Q: The target is UPF0758 protein CT0611 from Chlorobaculum tepidum.

Target sequence: MNLKVKGARDVFEYMKGRIPDETKEHLFVLFLSTKNQILRHETITIGTLTASLIHPREIFKAAIRESAHSIILVHNHPSGDVQPSNADKQVTSILKKAGDLLQIELLDHVIVGNNDWFSFRDHALL

Starting nanobody, numbered sequentially along its chain: QLQLVESGGGLVQAGGSLRLSCTASGSIYAMGWFRQGPGKEREFVATITGDHGMTYYVDSVKGRFTISRDNAKNTLYLQMNSLKSEDTAVYYCAARDGDHEYEYDHWGKGTRVTVSS

This is the structural model for those sequences.
Amino acid sequence: MNLKVKGARDVFEYMKGRIPDETKEHLFVLFLSTKNQILRHETITIGTLTASLIHPREIFKAAIRESAHSIILVHNHPSGDVQPSNADKQVTSILKKAGDLLQIELLDHVIVGNNDWFSFRDHALL
Amino acid sequence: QLQLVESGGGLVQAGGSLRLSCTASGSIYAMGWFRQGPGKEREFVATITGDHGMTYYVDSVKGRFTISRDNAKNTLYLQMNSLKSEDTAVYYCAARDGDHEYEYDHWGKGTRVTVSS
Repeated sequence: MNLKVKGARDVFEYMKGRIPDETKEHLFVLFLSTKNQILRHETITIGTLTASLIHPREIFKAAIRESAHSIILVHNHPSGDVQPSNADKQVTSILKKAGDLLQIELLDHVIVGNNDWFSFRDHALL
Repeated sequence: QLQLVESGGGLVQAGGSLRLSCTASGSIYAMGWFRQGPGKEREFVATITGDHGMTYYVDSVKGRFTISRDNAKNTLYLQMNSLKSEDTAVYYCAARDGDHEYEYDHWGKGTRVTVSS
């Protein structure tokens, strides 16, 4: 069953049970169809997120291979504090620009915690 | 049609406080405050979501400004404490009317805040 994303809560719910080790920071990308259905997700990094570890070429190569119309970034904060770091903002900015050039839009970046989430789109950061 | 009406702006001395209000004519998912200072681009100040009340602030106002909402009154507030001259701006209320409509941003006409030294 392909989950349709209508908002950041749906992303949070999708990620339940899909983070292999919640004590570590994971960054995922979700590849979306033209109808905002999740085609699949892919793990990008494990460990503390920094802008230097993100390679737009690799992310968008995968998006093109999947025929994704758009993407969503998701990562967890093991602390449970879902407020974005400066590194989170830098990564988002880089991938937003790359997605705009390739016309594979970055729709949102969702940070997930235990029972809480933060959406870059909902907070005017995208 | 959703309408947003700001109030509470005025002249205040540095170190002082003001409370801005924004009343919406209908149901709102996410709301926020933005500002435009003299000769500057409009910038984000603070946001709050309706579904679980998550807040976010620009770094320059953290610890000084508090965003809140009263869902019963469809009203958004911005409590501004320890005001500085760089907080001088026209403050705008903005809203999204659905959690599924990324393109619907509604804006008020703004309320002017002037912070004198």

A: However plausible, the structures and binding effects here are all computed, not measured.

Q: The first round is T49Y+D99N. The binder's Thr49 rests against target His123, and its Asp99 grazes target Lys6. Any binding penalty from the pair?

A: Yes, a large predicted penalty, so the start remains the running best. The binder no longer has a reliable placement. Tyrosine may be too bulky beside His123, but neither swap can be blamed alone.

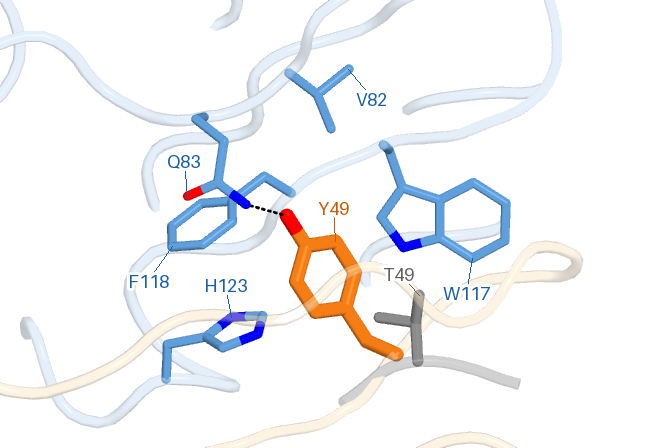
T49Y near target Phe118 and His123, with the old binder laid onto the new pose, the old side chain gray, the new one orange and target residues blue. In every panel, a dashed line is a polar contact in that particular model; only those that persist from model to model count as bonds in the text.

Q: In the binder, Arg96 forms a salt bridge with target Asp122, while Asp99 skims target Lys6. Tell me plainly whether R96K+D99A helps or harms binding.

A: Neither, really, by prediction, and the pair is left behind. Lys96 keeps the bridge and hydrogen-bonds to the backbone of target Arg121, while Ala99 makes only glancing contact. Elsewhere, binder His52 loses its hydrogen bond to target Asp116. Either positive side chain seems able to serve Asp122.

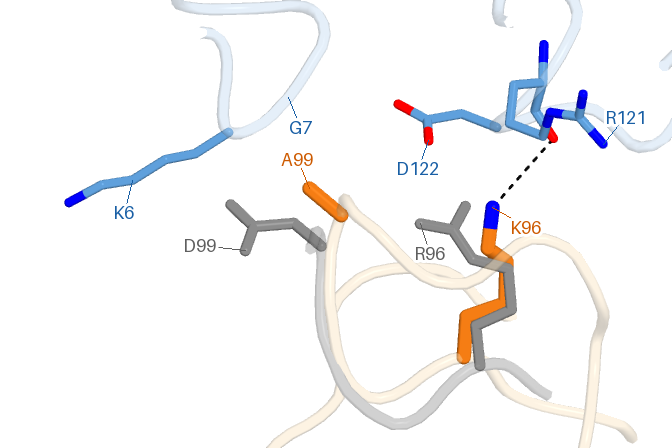
R96K+D99A with target Lys6, Gly7, Arg121 and Asp122.

Q: Binder Asp99 hardly reaches target Lys6, and binder Glu103 has no lasting partner. Is complex formation favoured or disfavoured by D99G+E103D?

A: Favoured in the model, making this the running best. Asp103 forms a salt bridge with target Arg121, which also hydrogen-bonds to the backbone of binder His100. Gly99 still only brushes Lys6. The shorter acid may sit better, or glycine may let the loop settle; their shares cannot be separated.

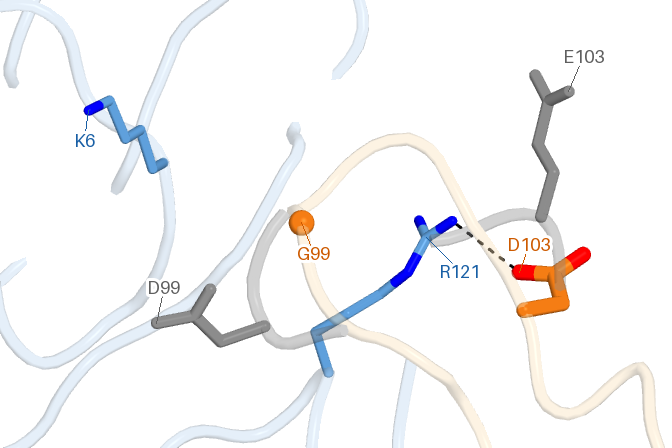
D99G+E103D with target Lys6 and Arg121, the old binder overlaid on the new pose.

Q: Binder His52 lies against target Trp117 and hydrogen-bonds to its backbone and to target Asp116. Does H52I carry a binding penalty?

A: Yes, a penalty is predicted, so histidine stays. Isoleucine touches both residues but makes neither hydrogen bond. This spot probably needs polar atoms as well as a surface to pack with.

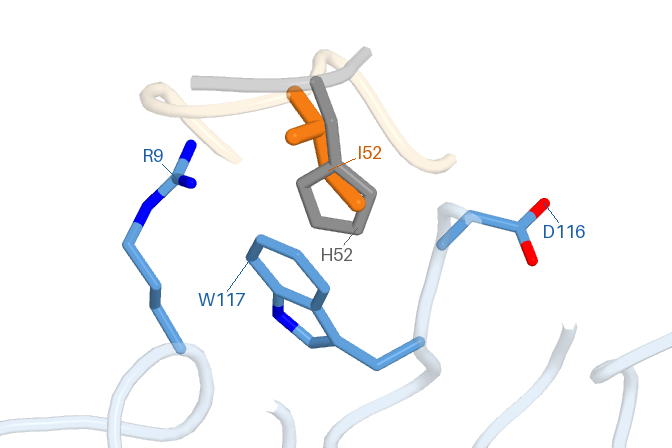
H52I with target Arg9, Asp116 and Trp117.

Q: Binder Tyr104 hydrogen-bonds to the backbone of target Asp122 and leans on target Ala124. Does Y104K help or harm binding?

A: It harms predicted binding and is dropped. Lys104 finds no stable contact, the binder shifts, and its Tyr29 lets go of Asp122. The ring and hydroxyl at 104 likely help hold the binder in position, which a flexible lysine fails to do.

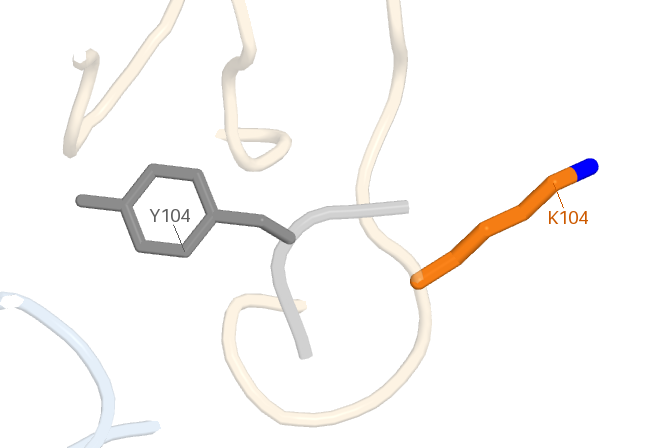
Y104K, with the old binder superimposed on the new pose.

Q: Binder Gly98 has no consistent contact with the target. Is complex formation favoured or disfavoured by G98K?

A: Strongly disfavoured, as computed, and the running best stands. No dependable pose emerges, so contacts cannot explain the result. One possibility is repulsion from the target's Lys6 and Arg9.

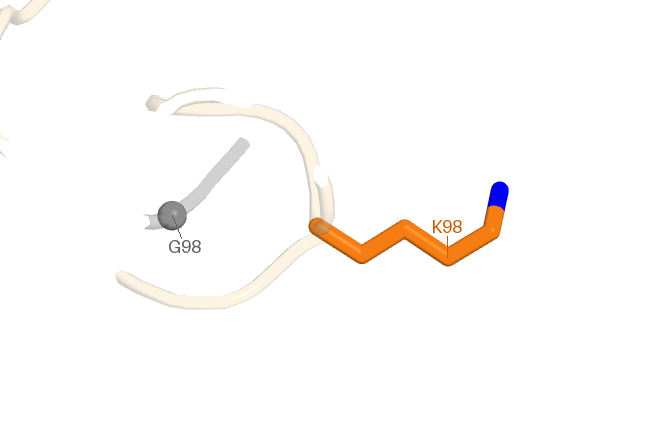
G98K, with the old binder laid over the new pose.

Q: G98Y replaces that same unengaged glycine. Any binding penalty there?

A: None; it's a large predicted bonus, and Tyr98 joins the running best. It lies along target Lys6, Gly7 and Arg9, hydrogen-bonding to the backbones of the latter two and to target Asp10. So there is room here, and a ring with a hydroxyl appears well suited to the place where the target's loop becomes a helix.

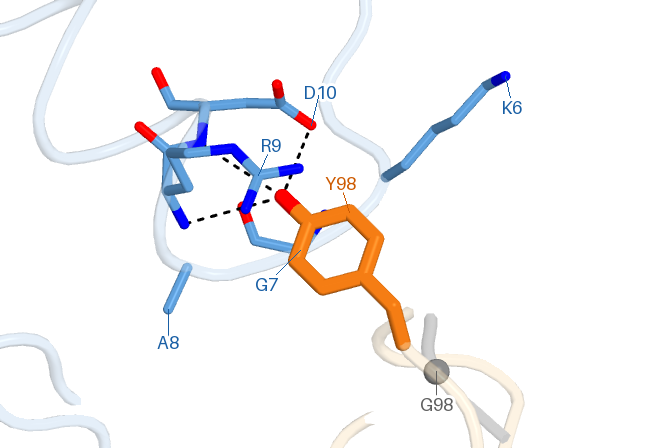
G98Y with the target stretch from Lys6 to Asp10.

Q: Y98H puts a different ring in place of that tyrosine, with its contacts from target Lys6 to Asp10. Plainly, does it help or harm?

A: It harms modelled binding greatly, so Tyr98 is kept. His98 has no sustained hold on the target. A ring alone is apparently not enough: histidine may lack the reach to span this patch and meet Asp10.

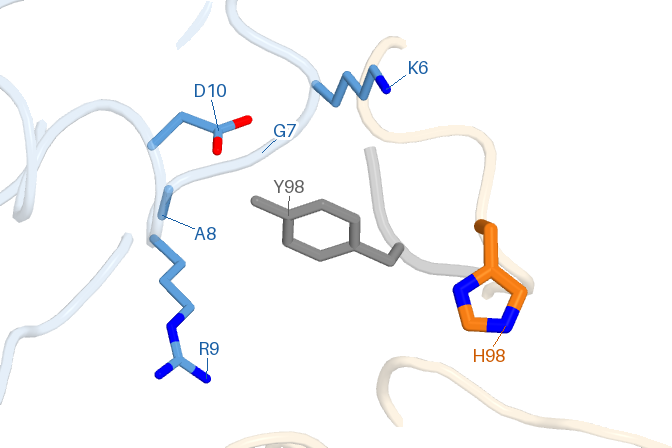
Y98H with target Lys6, Gly7, Arg9 and Asp10.

Q: Binder Glu101 only just reaches target Arg121. Is the complex favoured or disfavoured by E101Y?

A: Disfavoured in the prediction, and Glu101 remains. Yet Tyr101 nestles against target Val5, Gly7, Ile72, Leu107, Asp108 and Arg121, and hydrogen-bonds to Asp108. Those gains don't explain the result. Binder Arg96 loses its packing against target Arg121 and Asp122, so fitting the ring may come at a cost to the rest of the loop.

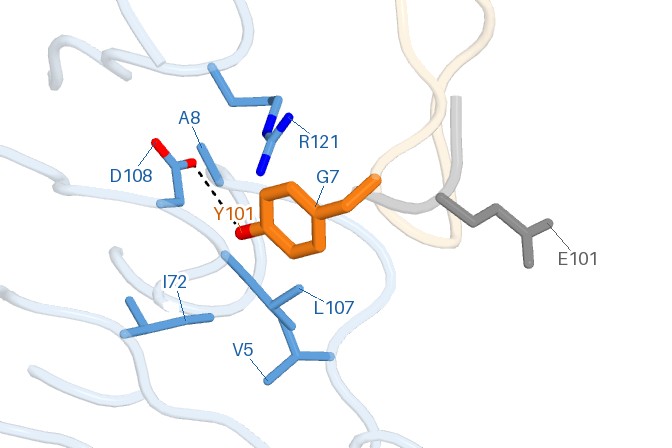
E101Y with target Val5, Ile72, Leu107, Asp108 and Arg121.

Q: Binder His100 sits against target Gly7, Leu107, Asp108 and Arg121. Its side chain hydrogen-bonds to Asp108, and its backbone to target Lys6 and Arg121. Any binding penalty from H100Y?

A: None; a gain is predicted, and this becomes the running best. Tyr100 preserves those hydrogen bonds and adds one to the backbone of target Ala8. It leaves Leu107 but now presses against Lys6 and target Ile72. The longer side chain probably fills this site better while the loop stays anchored.

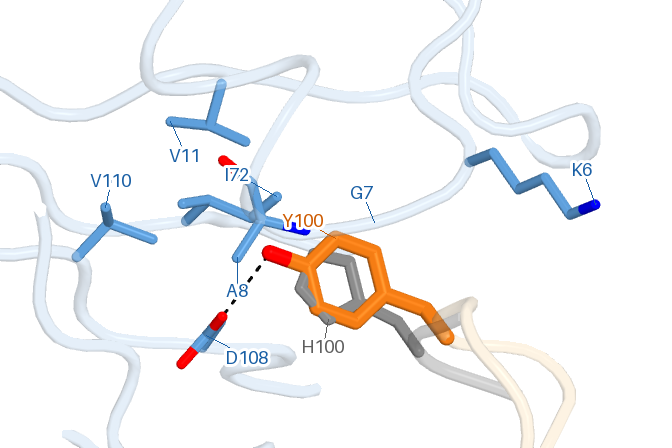
H100Y with target Lys6, Ala8, Ile72 and Asp108.

Q: Between the binder's Tyr98 and Tyr100, Gly99 lightly brushes target Lys6 and Gly7. Tell me whether G99Q helps or harms.

A: It harms predicted binding badly, so glycine is retained. The model cannot place this binder with any certainty. Glutamine may crowd the target or restrict a backbone shape that the flanking tyrosines need. Aspartate and alanine were accommodated here, but they are smaller and came before either tyrosine.

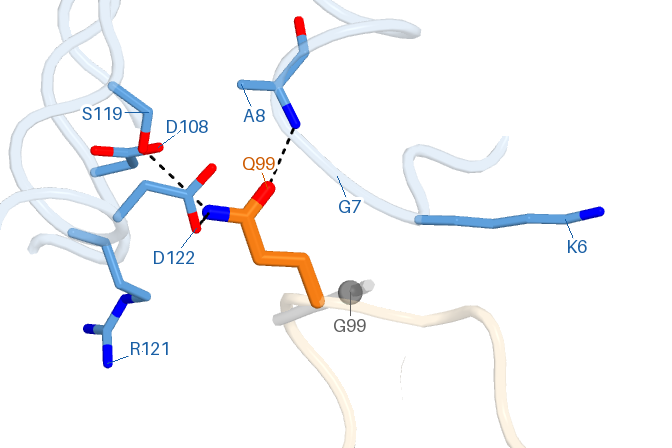
G99Q with target Lys6, Gly7, Arg121 and Asp122.

Q: Binder Arg96 pairs with target Asp122 but also lies near the like charge of target Arg121. Is complex formation favoured or disfavoured by R96D?

A: Heavily disfavoured by prediction, and Arg96 stays. There is no trustworthy pose to inspect, but reversing the charge would turn attraction to Asp122 into repulsion. That reading fits the earlier lysine variant, which keeps both the charge and the bridge.

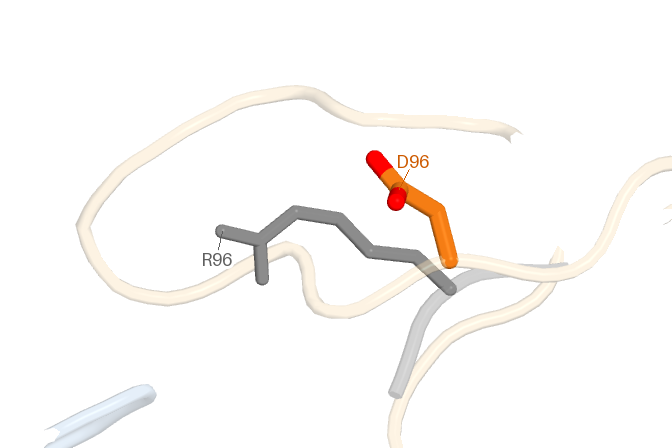
R96D, with the old binder overlaid on the new pose.

Q: Binder Thr47 touches target His123 and hydrogen-bonds to it. Does T47R cost any binding?

A: Yes, a great deal in the model, so the swap is not carried forward. No convincing bound arrangement appears. A long, charged arginine probably cannot fit where the compact threonine meets His123.

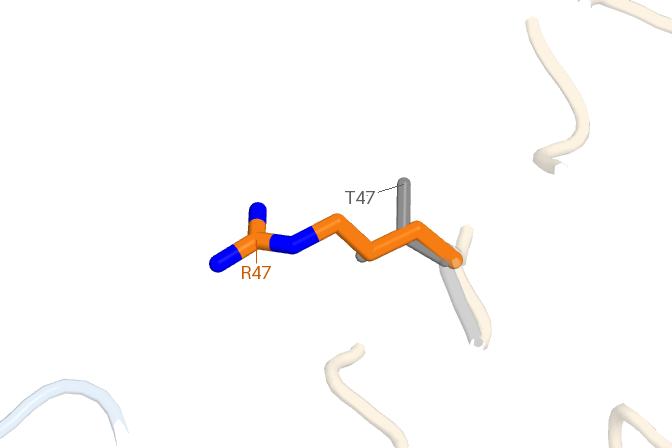
T47R, with the old binder superimposed on the new pose.

Q: Binder Tyr100 contacts target Gly7 and Ile72, with hydrogen bonds to target Lys6, Ala8, Asp108 and Arg121. Does Y100E help or harm binding?

A: It harms computed binding severely, leaving the running best unchanged. Glu100 gives up all those partners and forms a salt bridge with target Lys4 instead. An acid is likely unwelcome beside Asp108, and it lacks the flat ring that both histidine and tyrosine offer.

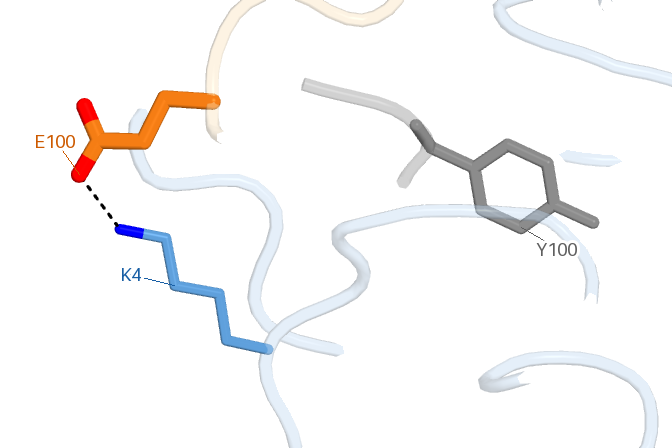
Y100E with target Lys4, the old binder laid onto the new pose.

Q: Which design is best overall?

A: The one carrying G98Y+D99G+H100Y+E103D. It is predicted to bind far better than the start, and its interface is modelled with confidence.

Its sequence: QLQLVESGGGLVQAGGSLRLSCTASGSIYAMGWFRQGPGKEREFVATITGDHGMTYYVDSVKGRFTISRDNAKNTLYLQMNSLKSEDTAVYYCAARDYGYEYDYDHWGKGTRVTVSS

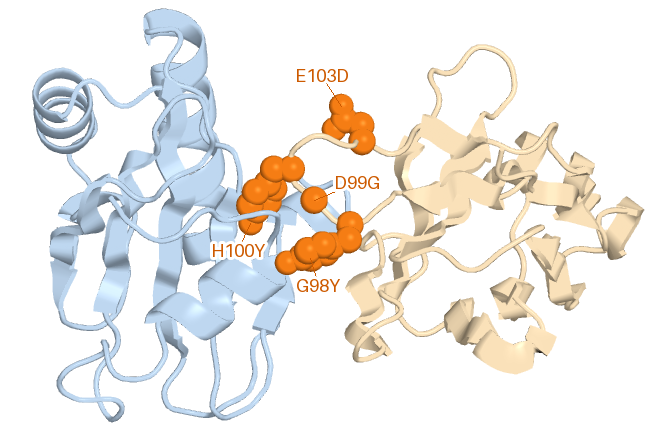
The whole final complex, with the target pale blue, the binder pale orange and side chains that differ from the start as orange spheres.

Q: What does this target want from a binder?

A: The predictions favour tyrosines at binder positions 98 and 100, one lying along target Lys6 to Asp10 and the other reaching target Ala8, Ile72 and Asp108, with glycine between them. They also favour complementary charges: a positive residue at 96 for target Asp122, and probably aspartate at 103 for target Arg121, though that swap is never seen alone.

Binder His52 and Tyr104 supply packing together with hydrogen bonds, and a small polar residue suits position 47 beside target His123. Binder Met54 and Tyr56 cover the patch around target Phe118 in the model, although no round varies them.

The predictions argue against lysine or histidine at 98, glutamine at 99, an acid at 96 or 100, arginine at 47, isoleucine at 52 and lysine at 104. They also disfavour tyrosine at 101, where added contact comes with weaker predicted binding.